Client: My target is a bacterial metal-binding protein: MNLTKDSRPLRRSLAASLLLALAACSNAAQAATYTMFRDAGCGCCLSWAGHVEHGLEAEVASVDTDDMAALKTAKGVPQDLWSCHTMEVDGYIIEGHVPADAVAKLLRERPEGVAGLAVPGMPLGSPGMEVGEQVQPYDVIAFGPGGRSVFASYP

My starting nanobody is: QVQLVESGGGLVQAGGSLRLSCAASGFISRFIAQGWYRQAPGKQRELVAAIIHETNTYYADFVKGRFTISRGNAKNTVYLQMNSLSVEDTAVYYCATVVYDEVYRDPYDYWGQGTQVTVSS

This is the structural model for those sequences.
């Protein structure tokens, strides 16, 4: 009785193991999904969403929004902090080109009195604003009922 | 896909003015920035001015209020009004448009061929 008997069960076992590995990878790969609101046609918003997806291992669903001003007002984003897009992240508001590591720090620390983070405007070199080699310095501003503070500074 | 064609370059005396135009052929979607770069002989190409998204503008520090970038109504044309030109402004000026490329999930640049600006002292 030679090796032919053993090879048949091993082939089925390998196929079953592969299917279980794929199922486990699928379950382990289920990422959080966040909603980003933007004007239609905003390329920098989509580029920023890519940074967040990579840095947070999450998915970003983009929603085209006709009246961003009304949305930002309703979500309590101070007008002088406004940028091109607004994202909801686990109960926080992320306004503009906030680096993914700053969002990760926010989610890890969950500081009291903070409703969100903002990068006002669209500073060159911020995530999604890589236009040439130019880099403008910028601050990430924490805002909320506790007031405002510089949460992080870049570069 | 998209072709960018610059015009309006030439020879001008110091203190003079030029108006550069950049016309795009084709549809630009997922826009990030449109603007002007310049490259002088032996130097690296540098950003001069850009329109970012819809209306936000950037000017390099060396512009010092002398240049104005604008976009036409159909958003197919970008202008650079250059005033108070000096010899240091002599360069080839390139129009560029930056878009988000969904296939590569990365910014992609379209470039014009360039237009020469020469400022004589």
């Amino acid at each position: 009785m030679n090796l032919t008997k053993d090879s048949r069960p091993l082939r089925r076992s390998l196929a079953a193991s592969l299917l279980l590995a794929l199922a486990a990878c699928s379950n382990a790969a289920q990422a959080a999904t966040y909603t980003m609101f933007r004007d239609a046609g905003c390329g920098c918003c989509l580029s920023w969403a890519g940074h967040v997806e990579h840095g947070l291992e999450a998915e970003v669903a983009s929603v085209d929004t006709d009246d961003m001003a009304a949305l930002k007002t309703a979500k309590g984003v101070p007008q002088d902090l406004w940028s091109c897009h607004t994202m909801e992240v686990d109960g926080y508001i992320i306004e503009g080109h906030v680096p993914a590591d700053a969002v990760a720090k926010l989610l890890r620390e969950r500081p009291e009195g903070v409703a969100g983070l903002a990068v006002p405007g669209m500073p060159l070199g911020s995530p999604g604003m890589e236009v040439g080699e130019q880099v403008q310095p910028y601050d990430v501003i924490a805002f909320g009922p506790g007031g405002r503070s510089v949460f992080a500074s870049y570069p | 896909q998209v072709q960018l064609v610059e015009s309006g370059g030439g020879l001008v005396q110091a203190g003079g003015s030029l108006r550069l135009s950049c016309a795009a052929s084709g549809f630009i979607s997922r826009f990030i920035a449109q603007g002007w770069y310049r490259q002088a002989p032996g130097k690296q190409r540098e950003l001069v001015a850009a329109i970012i998204h819809e209306t936000n503008t950037y000017y390099a520090d060396f512009v010092k209020g002398r240049f104005t970038i604008s976009r036409g109504n159909a958003k197919n044309t970008v202008y650079l009004q250059m005033n108070s030109l000096s010899v240091e402004d002599t360069a080839v000026y390139y129009c560029a448009t930056v878009v988000y490329d969904e296939v590569y999930r990365d910014p992609y640049d379209y470039w014009g061929q360039g237009t020469q600006v020469t400022v004589s002292s």

Where do they meet?

Consultant: At a target helix carrying Gly43, Leu46 and Ser47, and at loops carrying Met122, Leu124 and Met129. Numbering is sequential along each chain, with no antibody scheme. All structures and binding outcomes here are computed predictions, not assay results.

Client: Weaker or stronger: the binder with His53Trp?

Consultant: Weaker, by prediction. His53 in CDR2 rests against the target's Cys42 and Met122. Tryptophan may be too bulky there, though the variant has no reliable pose to confirm that.

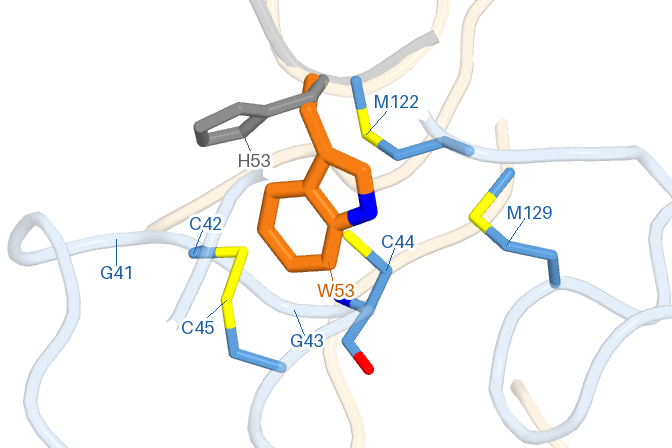
His53Trp overlaid on the parent pose near Cys42 and Met122, with the old side chain gray, the new orange and target residues blue. Dashes in these pictures mark polar contacts in a single prediction; some don't hold up in repeat predictions, and the text doesn't count them.

Client: Can you tell me whether Arg105Ser with Pro107Thr improves or worsens binding?

Consultant: The pair is predicted to worsen it. In CDR3, Arg105 forms a salt bridge with target Glu53, while Pro107 grazes target Ser47. Serine cannot keep that bridge, but without a dependable pose or separate edits, the cause stays open.

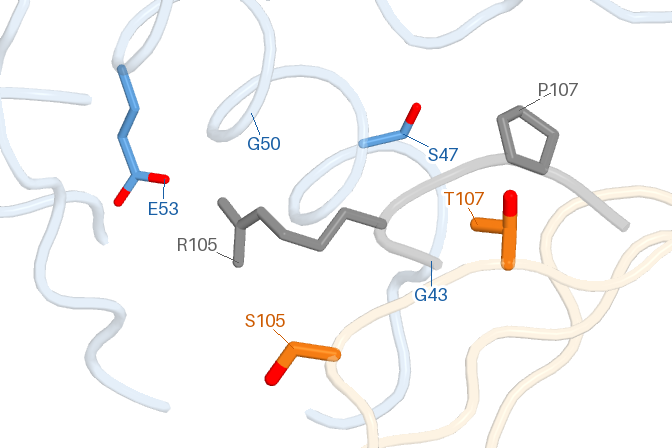
Arg105Ser and Pro107Thr overlaid on the parent pose near target Ser47 and Glu53.

Client: Tell me whether Phe31Thr with His53Trp affects binding.

Consultant: It seems to: predicted binding weakens greatly. Phe31 in CDR1 makes backbone hydrogen bonds to target Gly41 and Gly43. The variant's pose is uncertain, but threonine may unsettle that backbone, adding to tryptophan's cost.

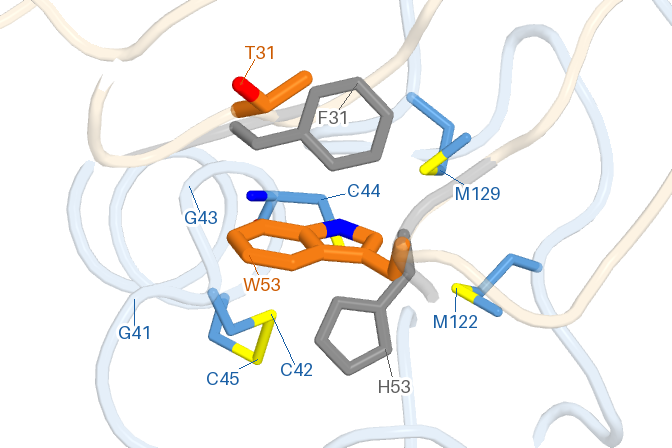
Phe31Thr and His53Trp overlaid on the parent pose near target Gly41, Gly43 and Met122.

Client: Weaker or stronger with Ile32Phe and Asn56Tyr?

Consultant: Weaker, in the model. Ile32 in CDR1 lies against target Gly43 and Cys44, and Asn56 in CDR2 against target Met122. Either new ring could crowd the interface, though neither can be placed with confidence.

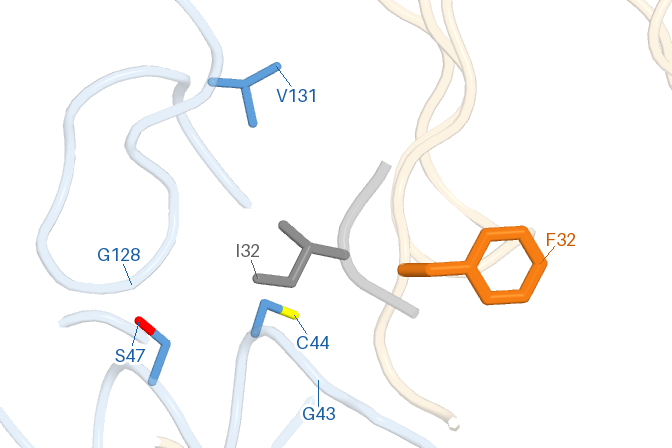
Ile32Phe overlaid on the parent pose near target Gly43 and Cys44.

Client: Does Ile32Pro with His53Phe improve or worsen binding?

Consultant: It is expected to worsen it. Proline constrains the backbone beside target Gly43, and phenylalanine removes histidine's polar nitrogens beside target Cys42. Either might matter; no trustworthy pose emerges.

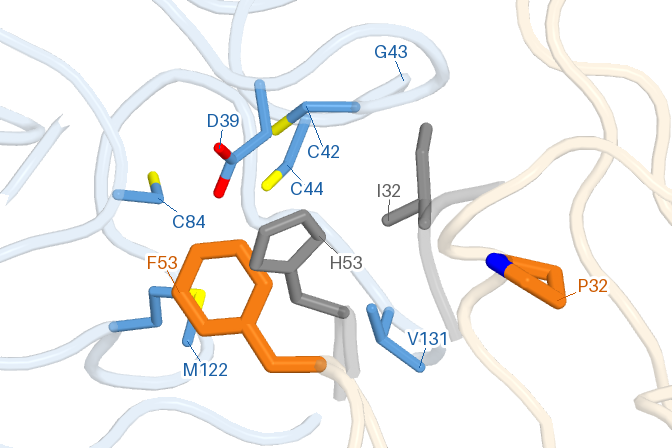
Ile32Pro and His53Phe overlaid on the parent pose near target Cys42, Gly43 and Met122.

Client: Does Pro107Asp affect binding?

Consultant: It seems to: predicted binding improves. Where proline only brushes target Ser47, aspartate forms a hydrogen bond with it. That plausibly outweighs repulsion from nearby target Glu130. This variant becomes the parent sequence.

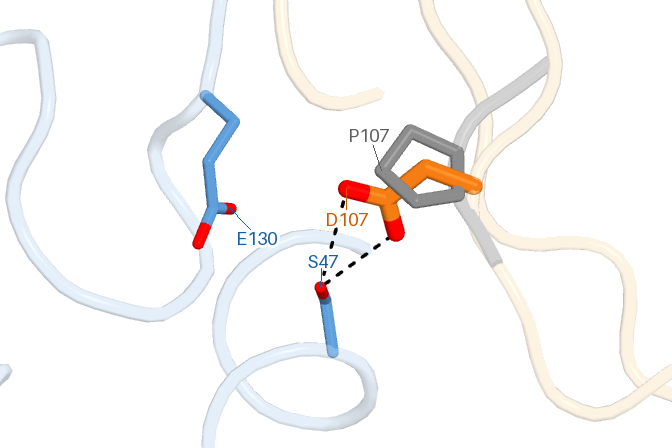
Pro107Asp with target Ser47 and Glu130.

Client: Weaker or stronger: that parent sequence with Tyr100Ala?

Consultant: Much weaker, as computed. Tyr100 in CDR3 covers Gly43, Leu46 and Ser47 on the target helix. The variant has no clear pose, and alanine's methyl group is presumably too small to replace that packing.

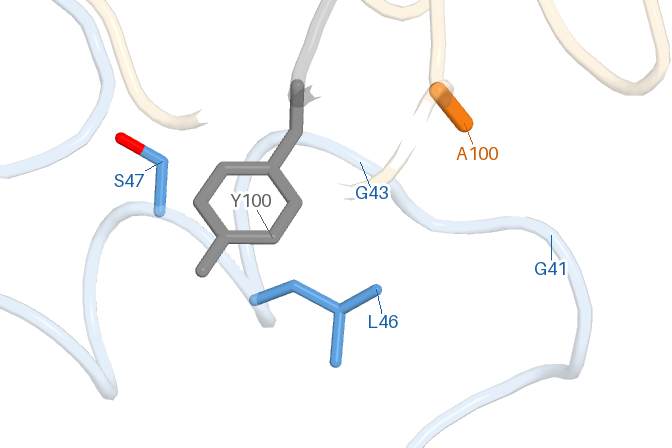
Tyr100Ala overlaid on the parent pose near target Gly43, Leu46 and Ser47.

Client: Can you tell me whether Tyr100His improves or worsens binding?

Consultant: It sharply worsens predicted binding, again leaving the pose unresolved. Histidine is aromatic but smaller and more polar, which suggests that a ring alone is not enough against target Leu46.

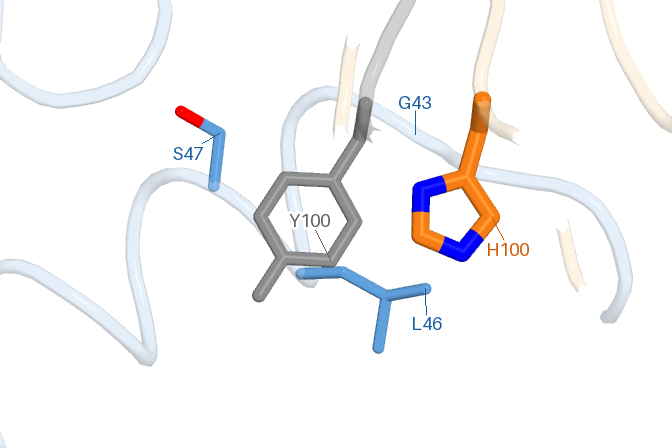
Tyr100His overlaid on the parent pose near target Leu46 and Ser47.

Client: Tell me whether Arg30Asn with Ile52Tyr affects binding.

Consultant: Modelled binding improves greatly. In CDR1, position 30 trades packing against target Leu46 for a hydrogen bond to target Arg38. In CDR2, Tyr52 meets the same target residues as isoleucine, Met122, Leu124 and Met129, and its broad ring may cover this hydrophobic patch better. Binder His53 loses contact with target Cys42. Neither edit earns the credit alone, and both enter the parent sequence.

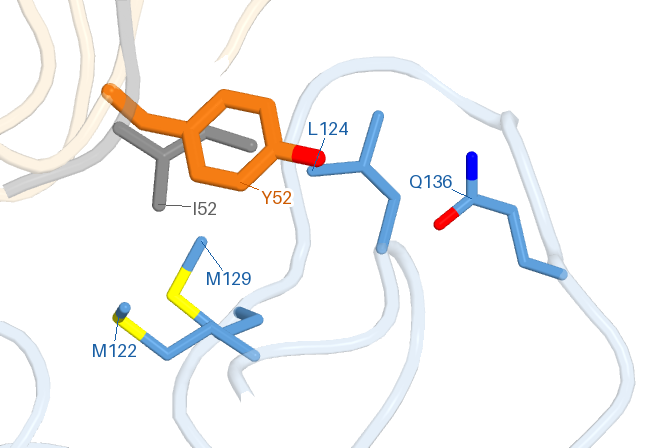
Ile52Tyr with target Met122, Leu124 and Met129.

Client: Weaker or stronger with Ile32Gly and Tyr52Arg?

Consultant: Far weaker, by prediction. Glycine gives up most of the contact with target Gly43 and Cys44. Arg52 still lies on the hydrophobic patch and adds a hydrogen bond to target Met122's backbone. Lost packing, a charge in greasy surroundings, or both could explain the drop.

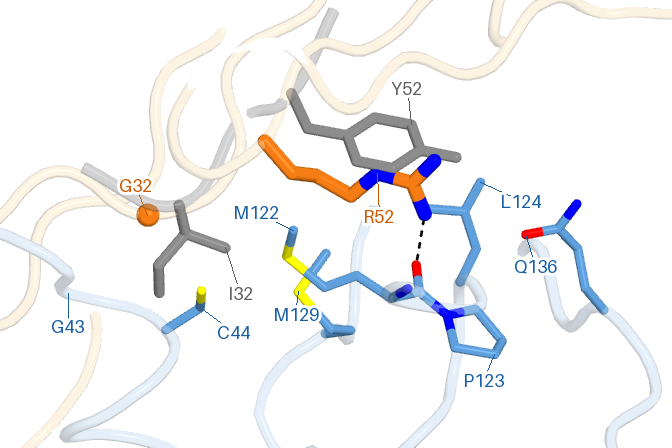
Ile32Gly and Tyr52Arg with target Gly43, Cys44, Met122 and Met129.

Client: Does Phe31Ile with Thr55Asp improve or worsen binding?

Consultant: It improves computed binding. Ile31 keeps the backbone bond to target Gly43 but loses the one to Gly41, while position 55 in CDR2 has no stable contact before or after. Binder His53 gains a hydrogen bond to target Asp39 and packs against it and Cys42. That may offset binder Asn30 losing target Arg38 and binder Tyr100 losing target Gly43. The benefit looks indirect, and both edits join the parent sequence.

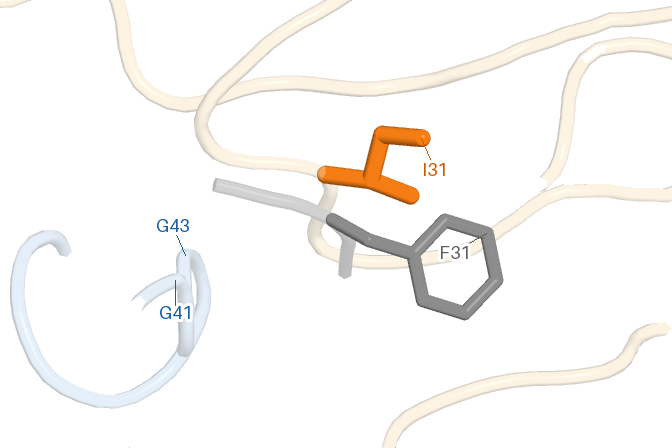
Phe31Ile with target Gly41 and Gly43.

Client: Tell me whether Arg105Asn affects binding.

Consultant: It doesn't appear to: predicted binding is about the same. The salt bridge to target Glu53 disappears with nothing lasting in its place, so it probably contributes little. The parent sequence keeps Arg105.

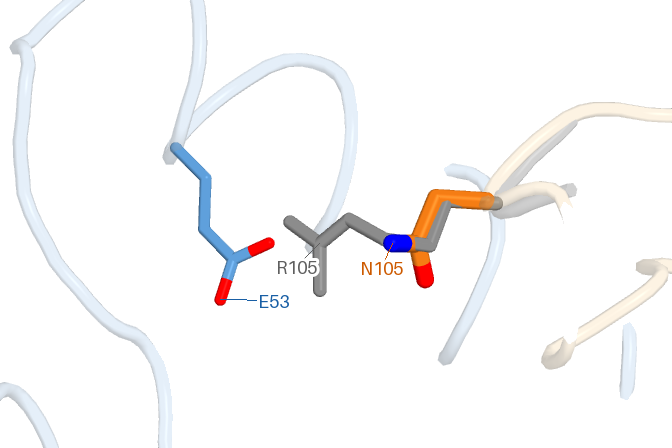
Arg105Asn with target Glu53.

Client: Weaker or stronger: the binder with Ile32Lys?

Consultant: Weaker, in the model. Lysine keeps isoleucine's packing against target Gly43, Cys44 and Ser47, and adds hydrogen bonds to Ser47 and Gly128's backbone, plus a salt bridge to Glu130. These contacts don't explain the loss; perhaps stripping water from the charge costs more than they return.

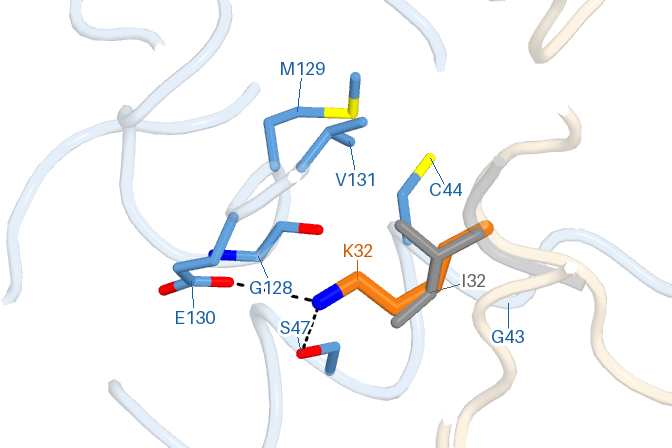
Ile32Lys with target Ser47, Gly128 and Glu130.

Client: Does Ile32Tyr with Tyr100Asn improve or worsen binding?

Consultant: It is predicted to worsen it severely. Both original side chains press against the target helix, and the variant finds no convincing pose. That fits the other losses of Tyr100, though extra bulk at position 32 may contribute.

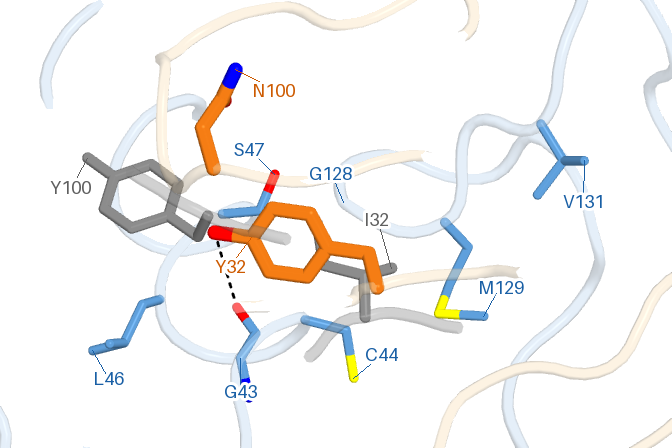
Ile32Tyr and Tyr100Asn overlaid on the parent pose near target Gly43, Leu46 and Ser47.

Client: Does Glu54Ile with Tyr100Met affect binding?

Consultant: It seems to: computed binding weakens greatly. Ile54 in CDR2 removes a negative charge near target Asp39 and touches target Gly121 and Met122, while Met100 still lies along the helix. However, the binder shifts: its Tyr37 loses target Gly132, and its Tyr52 loses target Met122. Those losses may outweigh the new contacts, including those of binder Asn30, and either edit could be responsible.

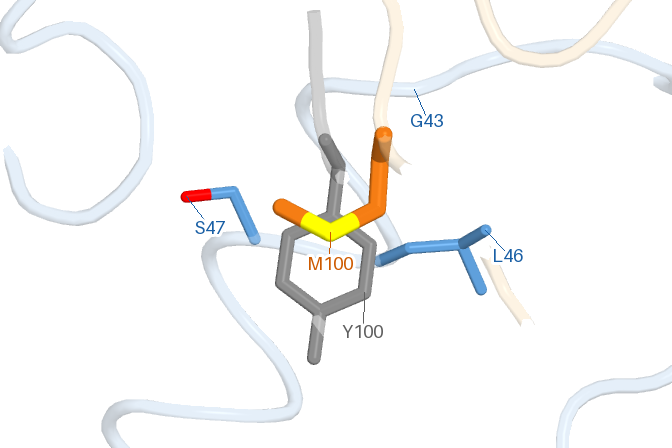
Tyr100Met with target Gly43, Leu46 and Ser47.

Client: Which variant ranks best overall?

Consultant: The one carrying Arg30Asn, Phe31Ile, Ile52Tyr, Thr55Asp and Pro107Asp, predicted to bind far better than the start, with a confidently modelled interface: QVQLVESGGGLVQAGGSLRLSCAASGFISNIIAQGWYRQAPGKQRELVAAIYHEDNTYYADFVKGRFTISRGNAKNTVYLQMNSLSVEDTAVYYCATVVYDEVYRDDYDYWGQGTQVTVSS

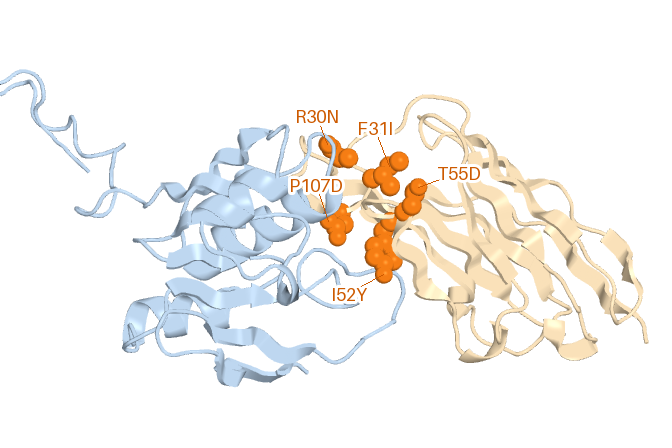
The final complex, with the target pale blue, the binder pale orange and side chains that differ from the start as orange spheres.

Client: What does this target want from a binder?

Consultant: Against the target helix, the predictions favor a large aromatic Tyr100, a medium-sized hydrophobic Ile32, a backbone hydrogen bond from position 31, and Asp107 as a partner for target Ser47. Against the loops, they favor Tyr52 on the methionine-rich patch, although its gain is shared with Arg30Asn, and a compact, polar His53 beside target Asp39. Framework Tyr37 and CDR2 Tyr58 add hydrogen bonds to target Gly132 and Gln134, though no variant tests them. Binder Arg105's salt bridge looks dispensable.

The predictions disfavor shrinking Tyr100, enlarging His53 or putting lysine at position 32. Glycine, proline and aromatics at 32 also fare poorly, though each appears only alongside another edit. Extra polar contacts alone do not ensure better predicted binding.